# Designing a nanobody against the exodeoxyribonuclease V alpha subunit

The target is the exodeoxyribonuclease V alpha subunit from Pseudomonadota, possibly a single domain of it.

Target sequence: MKTSSNLPHNTDHPQEKLQGSVERVTFHSESSGFCVLRVKVKGQRELITVIGSAASATAGEYIDCLGFWVNDRQHGQQFKTVSIKIVPPTTAKAV

Starting nanobody (both chains are numbered sequentially): QVQLQESGGGLVQAGGSLRLSCAASGNISSFLVVGWYRQAPGKEREFVAAILSLGITNYADSVKGRFTISRDNAKNTVYLQMNSLKPEDTAVYYCASIDKDYWGQGTQVTVSS

Folding the sequences together gives this model.
């Protein structure tokens, strides 16, 4: 009998990526980095609530997140992050 | 308009416990983030604890391990259980809907040494 496929410690949850611009910072704790962000994501009609940890959080920044979608009956889909990176604006031009 | 009302403050000896309540006049689950803040005389209002609609919690370092925030949606109430109280916890404690910017009137907590 195989036992090597038990519940993985790194989770069966597929980690997903979310990228977008921070529309507003609902909450940010400087001491812990805990933050709740409202993020404009391409292809999403409504702002997405992003929950995570970041040393700084500023409206207007572009962020690249790794994490999981979570459903809230009252507030719809939210994104709980494993990581948040502030991504500088970069445009790659193809010729 | 939703109103928030704190209760449960009072005078307590150091090492003691208090449980603060924050009752909402409307549906408290409609708030994305509900939190507790405190303000001691001569100091800026500071964050204490928050609870998100998903049940995720966060605490200021100064209260972590001693305070517990919780929510009872059926009672439309958020609680702050404060254990192992210290004189430096003396302040007016405010309940707030952080995402809607609604604030209660505050409840005084005084911790005697």
């Amino acid at each position: 009998m195989k036992t090597s496929s038990n519940l993985p410690h790194n989770t069966d949850h597929p980690q997903e990526k979310l990228q977008g611009s921070v529309e507003r910072v609902t909450f940010h704790s400087e001491s812990s980095g805990f933050c709740v962000l409202r993020v404009k994501v391409k292809g999403q009609r409504e702002l997405i609530t992003v929950i995570g940890s970041a040393a700084s959080a500023t409206a207007g920044e572009y962020i690249d997140c790794l994490g999981f979608w979570v459903n809230d009956r009252q507030h719809g889909q939210q994104f709980k992050t494993v990581s948040i990176k502030i991504v500088p604006p970069t445009t790659a031009k193809a010729v | 308009q939703v109103q928030l009302q704190e209760s449960g403050g009072g005078l307590v000896q150091a090492g003691g416990s208090l449980r603060l309540s924050c009752a909402a006049s409307g549906n408290i689950s409609s708030f994305l983030v509900v939190g507790w803040y405190r303000q001691a005389p001569g100091k800026e209002r500071e964050f204490v604890a928050a609870i998100l609609s998903l049940g995720i919690t966060n605490y200021a370092d100064s209260v972590k391990g001693r305070f517990t925030i919780s929510r009872d949606n059926a009672k439309n109430t958020v609680y702050l259980q404060m254990n192992s109280l210290k004189p430096e916890d003396t302040a007016v404690y405010y309940c707030a809907s952080i995402d809607k910017d609604y604030w209660g009137q505050g409840t005084q907590v005084t911790v005697s040494s």

All structures and binding outcomes here are computed predictions, not measurements.

## Round 1

Problem: What do the binder replacements Ser30Lys and Leu54Lys do?

Solution: They are predicted to impair binding greatly. Originally, the backbone of Ser30 in CDR1 hydrogen-bonds to target His75, while Leu54 in CDR2 rests against target Val70, Asp72 and Gln78. The variant cannot be placed reliably, but lysine may be too polar for the spot beside Val70.

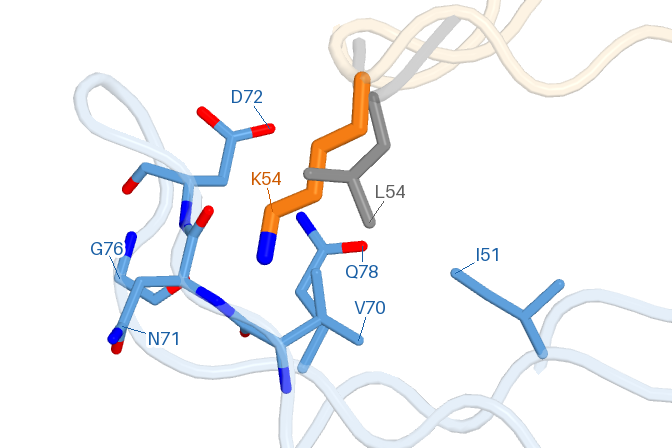
Leu54Lys is overlaid on the earlier pose near target Val70 and Asp72, with the old side chain gray, the new orange and target residues blue. The close-ups each come from a single predicted structure, whose polar contacts are dashed; the text follows the consensus of the predictions, so the two can differ.

## Round 2

Problem: How does the starting design respond to Val33Leu, Leu54Arg and Asp101Gly?

Solution: It is predicted to bind worse, and its position on the target becomes uncertain. Val33 in CDR1 touches target Val36, whereas Asp101 in CDR3 has no regular partner. A positive charge at 54 is again suspect, despite the nearby target Asp72.

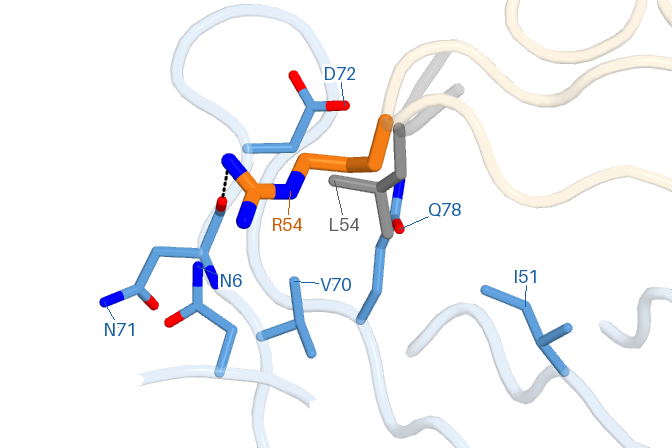
Leu54Arg is shown with target Val70, Asp72 and Gln78.

## Round 3

Problem: What follows from Ser30Ala with Leu54Phe?

Solution: The predicted effect is strongly negative, so the starting design remains the running best. No dependable complex emerges. Phenylalanine is hydrophobic like leucine, but its ring may crowd target Val70 and Gln78. Ala30 could also contribute.

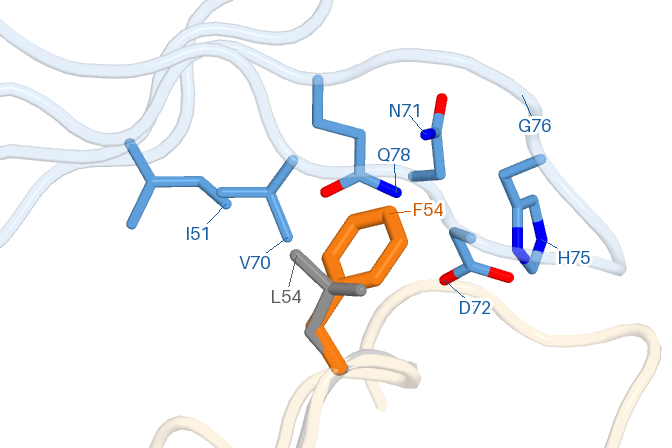
Leu54Phe is overlaid on the earlier pose near target Val70 and Gln78.

## Round 4

Problem: What happens when CDR2 takes Leu52Val, Leu54Ile and Asn58His?

Solution: The design is predicted to bind better and becomes the running best. The shorter Val52 keeps target Ile51 but gives up Phe34 and Val36. Ile54 stays against target Val70 and Asp72 and reaches Ile51. His58, like asparagine, hydrogen-bonds to target Ser32 and lies against Phe34. Beta-branched side chains may suit the surface around Ile51, though no single replacement can be credited.

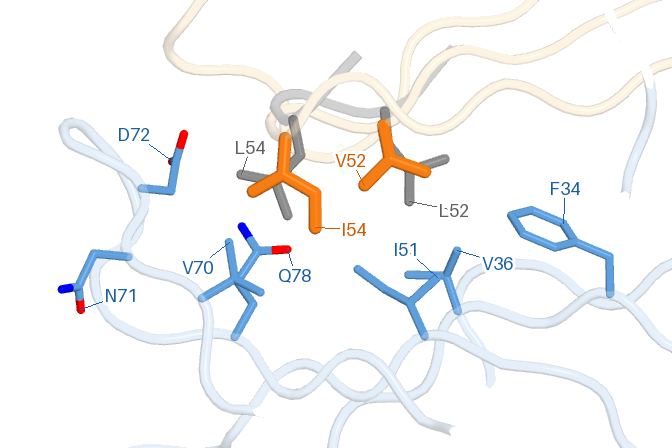
Leu54Ile and Leu52Val are shown with target Phe34, Ile51 and Val70.

## Round 5

Problem: How do Thr57Asn and Ile98Ser affect the running best?

Solution: They are expected to reduce affinity sharply and are dropped. Ile98 in CDR3 leans on target Phe27, whereas serine only grazes Thr26. Neither residue at 57 holds a lasting contact, so uncovering the aromatic ring is the likelier cause, even though binder Ala50 now meets it.

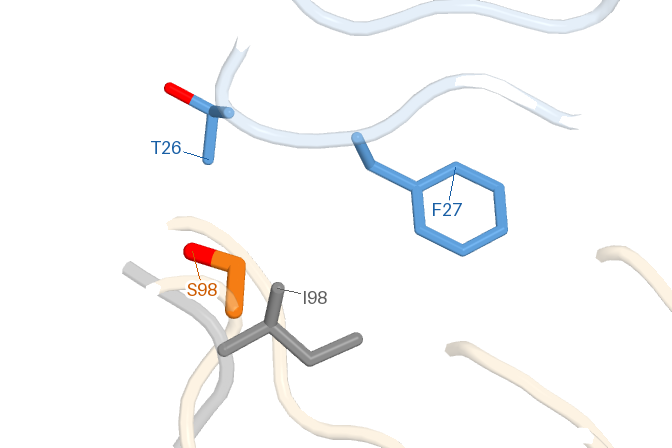
Ile98Ser is shown with target Thr26 and Phe27.

## Round 6

Problem: What comes of Ser30Gly, Leu32Pro and His58Asn?

Solution: By the model, this variant is far less likely to bind, and it has no trustworthy placement. Asn58 was accommodated in the starting design, which points toward CDR1. There Leu32 contacts target Val36, Thr49 and His75, and a rigid proline near a flexible glycine could reshape the loop.

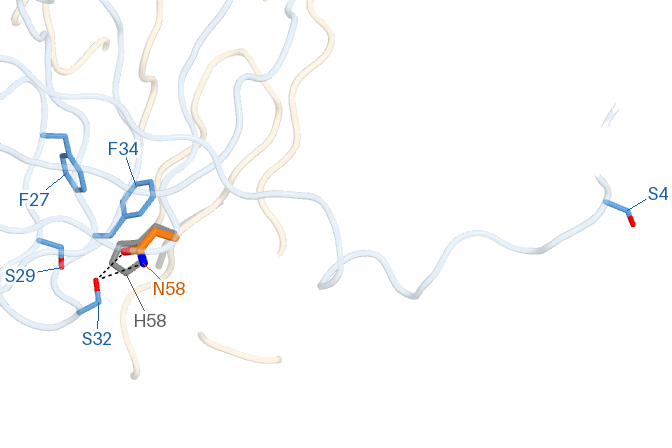
His58Asn is shown with target Ser32 and Phe34.

## Round 7

Problem: What is the effect of Val33His, Ser53Asn and Tyr59Asp?

Solution: Binding is predicted to be much worse, with the bound arrangement unresolved. Histidine may be too polar for valine's place against target Val36, and asparagine may not reproduce the hydrogen bond from Ser53 to target Gln78. Tyr59 has no consistent contact to lose.

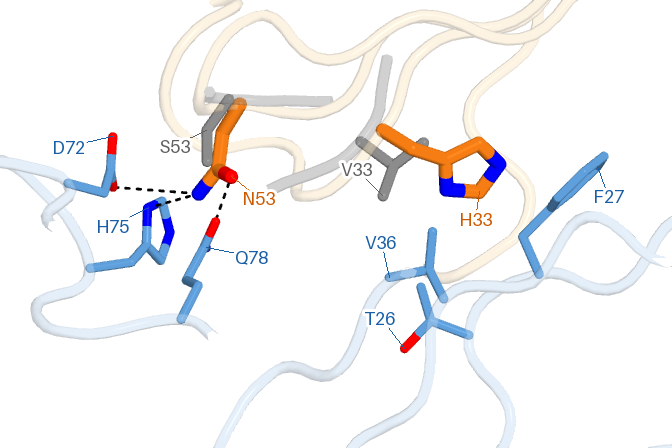
Ser53Asn and Val33His are shown with target Val36 and Gln78.

## Round 8

Problem: How does the design fare with Phe31Leu and Gly55Leu?

Solution: The pair is predicted to impair binding severely, so the round 4 design stands. Position 31 brushes target His75 either way, and Leu55 adds only a faint touch on target Val70. Meanwhile, binder Ser30 and Ser53 lose their hydrogen bonds to target His75 and Gln78. Glycine may permit a CDR2 turn that leucine strains.

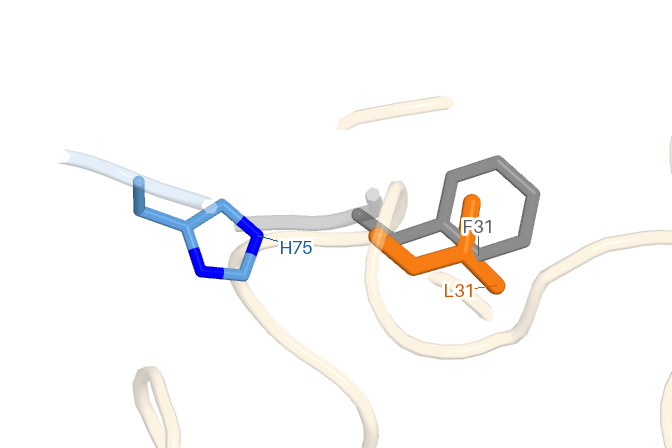
Phe31Leu is shown with target His75.

## Round 9

Problem: What do Thr57Trp and Tyr59Gln do in CDR2?

Solution: They are expected to enhance affinity, and both are carried forward. Two previously unengaged positions now meet the loop at the start of the target sequence. Trp57 lies along its Ser4, Ser5 and Asn6 and forms backbone hydrogen bonds with Asn6, while Gln59 pairs backbone to backbone with Ser4. Binder Gly55 and Ile56 also gain contacts there. This strand-like pairing plausibly explains the gain.

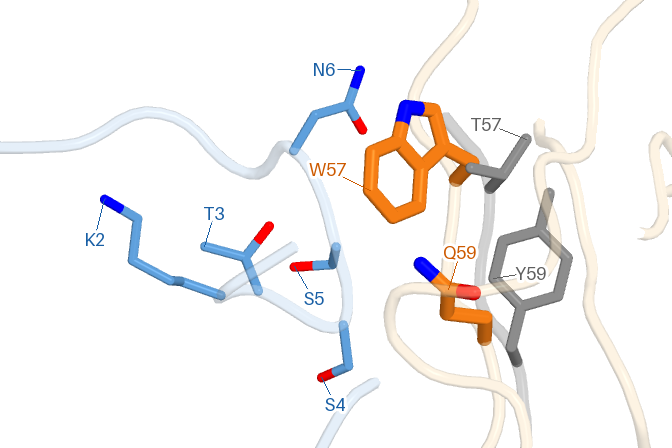
Thr57Trp and Tyr59Gln are shown with target Lys2 through Asn6.

## Round 10

Problem: Where do Phe31Leu, Leu32Asp and His58Leu lead?

Solution: The predicted effect is large and negative, and no convincing complex forms. Aspartate puts a charge where Leu32 meets target Thr49 and His75. Leucine cannot make the side-chain hydrogen bonds that His58 offers target Ser32 and the Ser4 backbone. Either loss could matter.

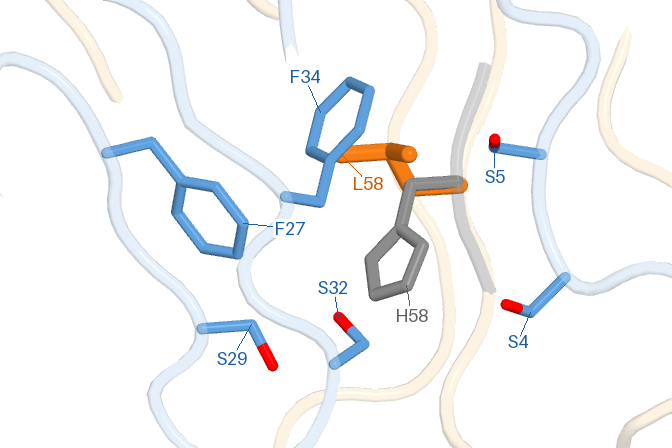
His58Leu is overlaid on the earlier pose near target Ser4, Ser32 and Phe34.

## Round 11

Problem: What results from Ser53Ala and Ile56Val?

Solution: The variant is predicted to bind worse and is set aside. Lacking a hydroxyl, Ala53 loses the hydrogen bond to target Gln78 and merely skims Asp72 and His75. Val56 keeps target Leu7, Phe34, Ile51 and Lys80 but no longer reaches Asn6. Extra packing by binder Ile54 apparently does not compensate.

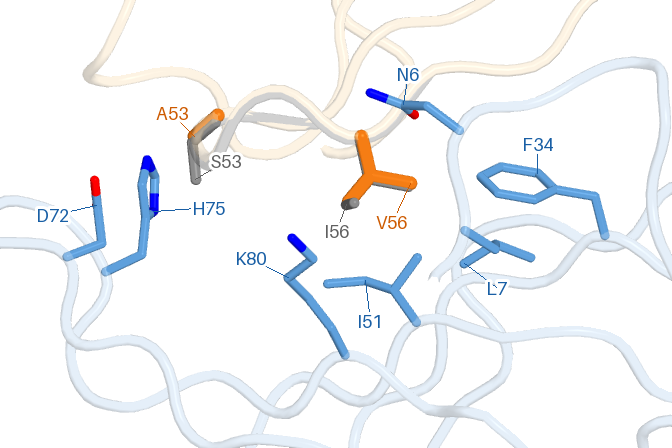
Ile56Val and Ser53Ala are shown with target Asn6, Phe34 and His75.

## Round 12

Problem: How do Ser30Asn and Phe31Met play out in CDR1?

Solution: Predicted binding is essentially unchanged, and the round 9 design is kept. Asn30 trades the backbone hydrogen bond to target His75 for light contact with Gln74 and His75. Met31 stays as peripheral as phenylalanine. That hydrogen bond therefore seems dispensable here.

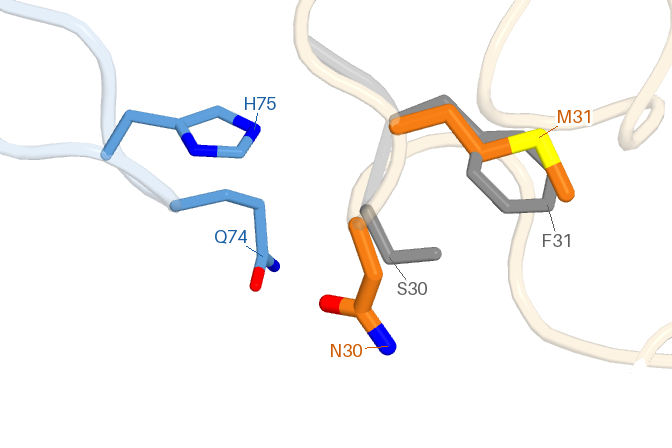
Ser30Asn and Phe31Met are shown with target Gln74 and His75.

## Round 13

Problem: What happens with Ser29Met and His58Phe?

Solution: The model makes this variant much less likely to bind. Phe58 still lies against target Phe34 and adds Gly52, but cannot hydrogen-bond to Ser4 or Ser32. Binder Ile56 also lets go of target Asn6 and Leu7. Although Met29 gains a backbone hydrogen bond to target His75, histidine's polar ring appears to matter more, perhaps by securing the target's loop.

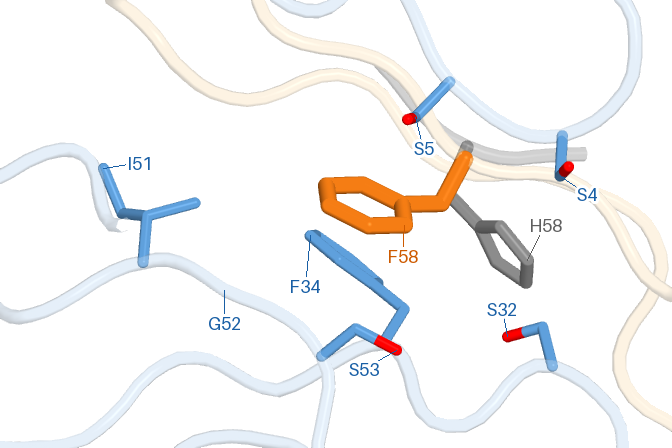
His58Phe is shown with target Ser4, Ser32 and Phe34.

## Round 14

Problem: How does the running best respond to Gly55Thr and Trp57Tyr?

Solution: Affinity is expected to fall steeply. Gly55 and Trp57 both hydrogen-bond to target Asn6 through their backbones, yet neither successor holds on to the target. Binder Ser53 and Ile54 lose contacts too. As in round 8, replacing glycine may distort the turn, and tyrosine offers less surface than tryptophan.

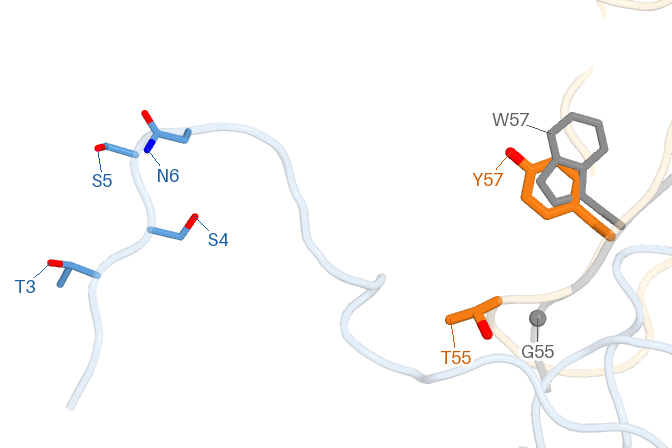
Trp57Tyr and Gly55Thr are shown with target Thr3 through Asn6.

## Round 15

Problem: What do Phe31Tyr, Ile54Asp and Ile56Val bring?

Solution: They are predicted to impair binding heavily, leaving the round 9 design in place. The new contacts cannot be established. Aspartate at 54 would put a negative charge beside target Asp72 and remove hydrophobic contact with Val70. Val56, also present in round 11, may add to the cost.

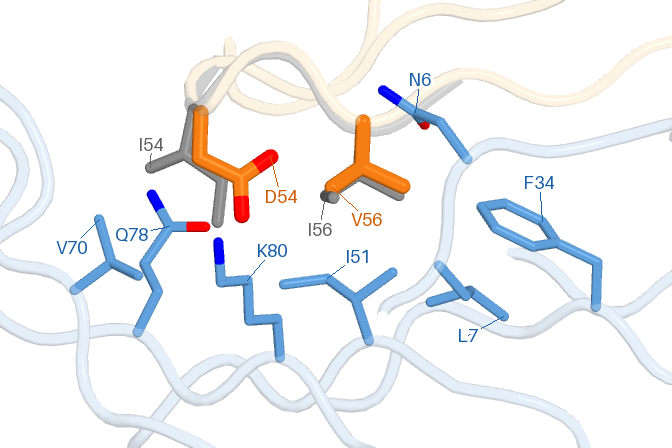
Ile54Asp and Ile56Val are overlaid on the earlier pose near target Ile51, Val70 and Lys80.

## Round 16

Problem: What is the effect of Val33Leu with Asp101Gly?

Solution: The predicted effect is positive, and both replacements are kept. The longer Leu33 retains target Val36 and reaches Phe27, while position 101 stays unengaged. Fuller hydrophobic packing is a plausible reason, though Gly101 could act indirectly. Both replacements appeared in round 2, which suggests that Arg54 was the liability there, albeit in a different background.

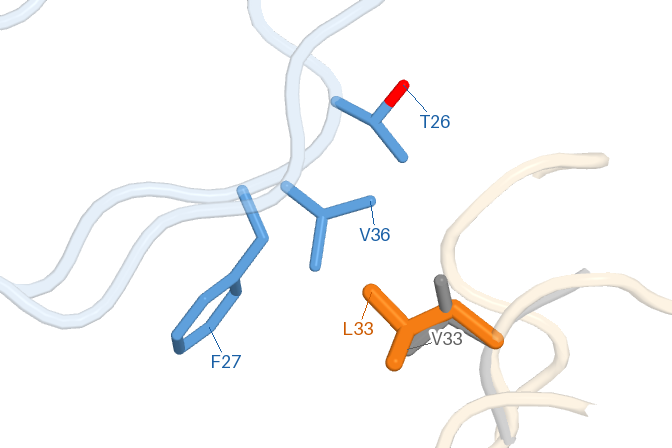
Val33Leu is shown with target Phe27 and Val36.

## What this target wants from a binder

The best design overall comes from round 16 and is predicted to bind far better than the start. It carries Val33Leu, Leu52Val, Leu54Ile, Thr57Trp, Asn58His, Tyr59Gln and Asp101Gly.

Final sequence: QVQLQESGGGLVQAGGSLRLSCAASGNISSFLLVGWYRQAPGKEREFVAAIVSIGIWHQADSVKGRFTISRDNAKNTVYLQMNSLKPEDTAVYYCASIDKGYWGQGTQVTVSS

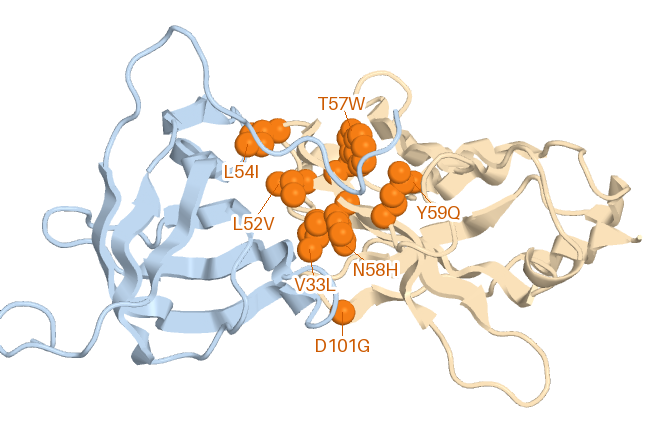
The final complex shows the target in pale blue, the binder in pale orange and the side chains that differ from the start as orange spheres.

The predictions favor hydrophobic cover for the target's strands. Binder Leu33, Phe47 and Ile98 gather at target Phe27, binder Val52 and Ile56 at target Ile51, binder Ile54 at target Val70, and binder Leu32 at target Thr49 and His75.

They also favor a CDR2 that pairs with the target's loop from Thr3 to Asn6, using glycine at 55, tryptophan at 57 and glutamine at 59. Hydrogen-bonding side chains complete the fit: a small serine at 53 for target His75 and Gln78, and histidine at 58 for target Ser4 and Ser32.

Although replacements were always tested in groups, the predictions argue against charge or an aromatic ring at 54, proline or aspartate at 32, larger residues at 55, nonpolar residues at 53 or 58, and a small polar residue at 98.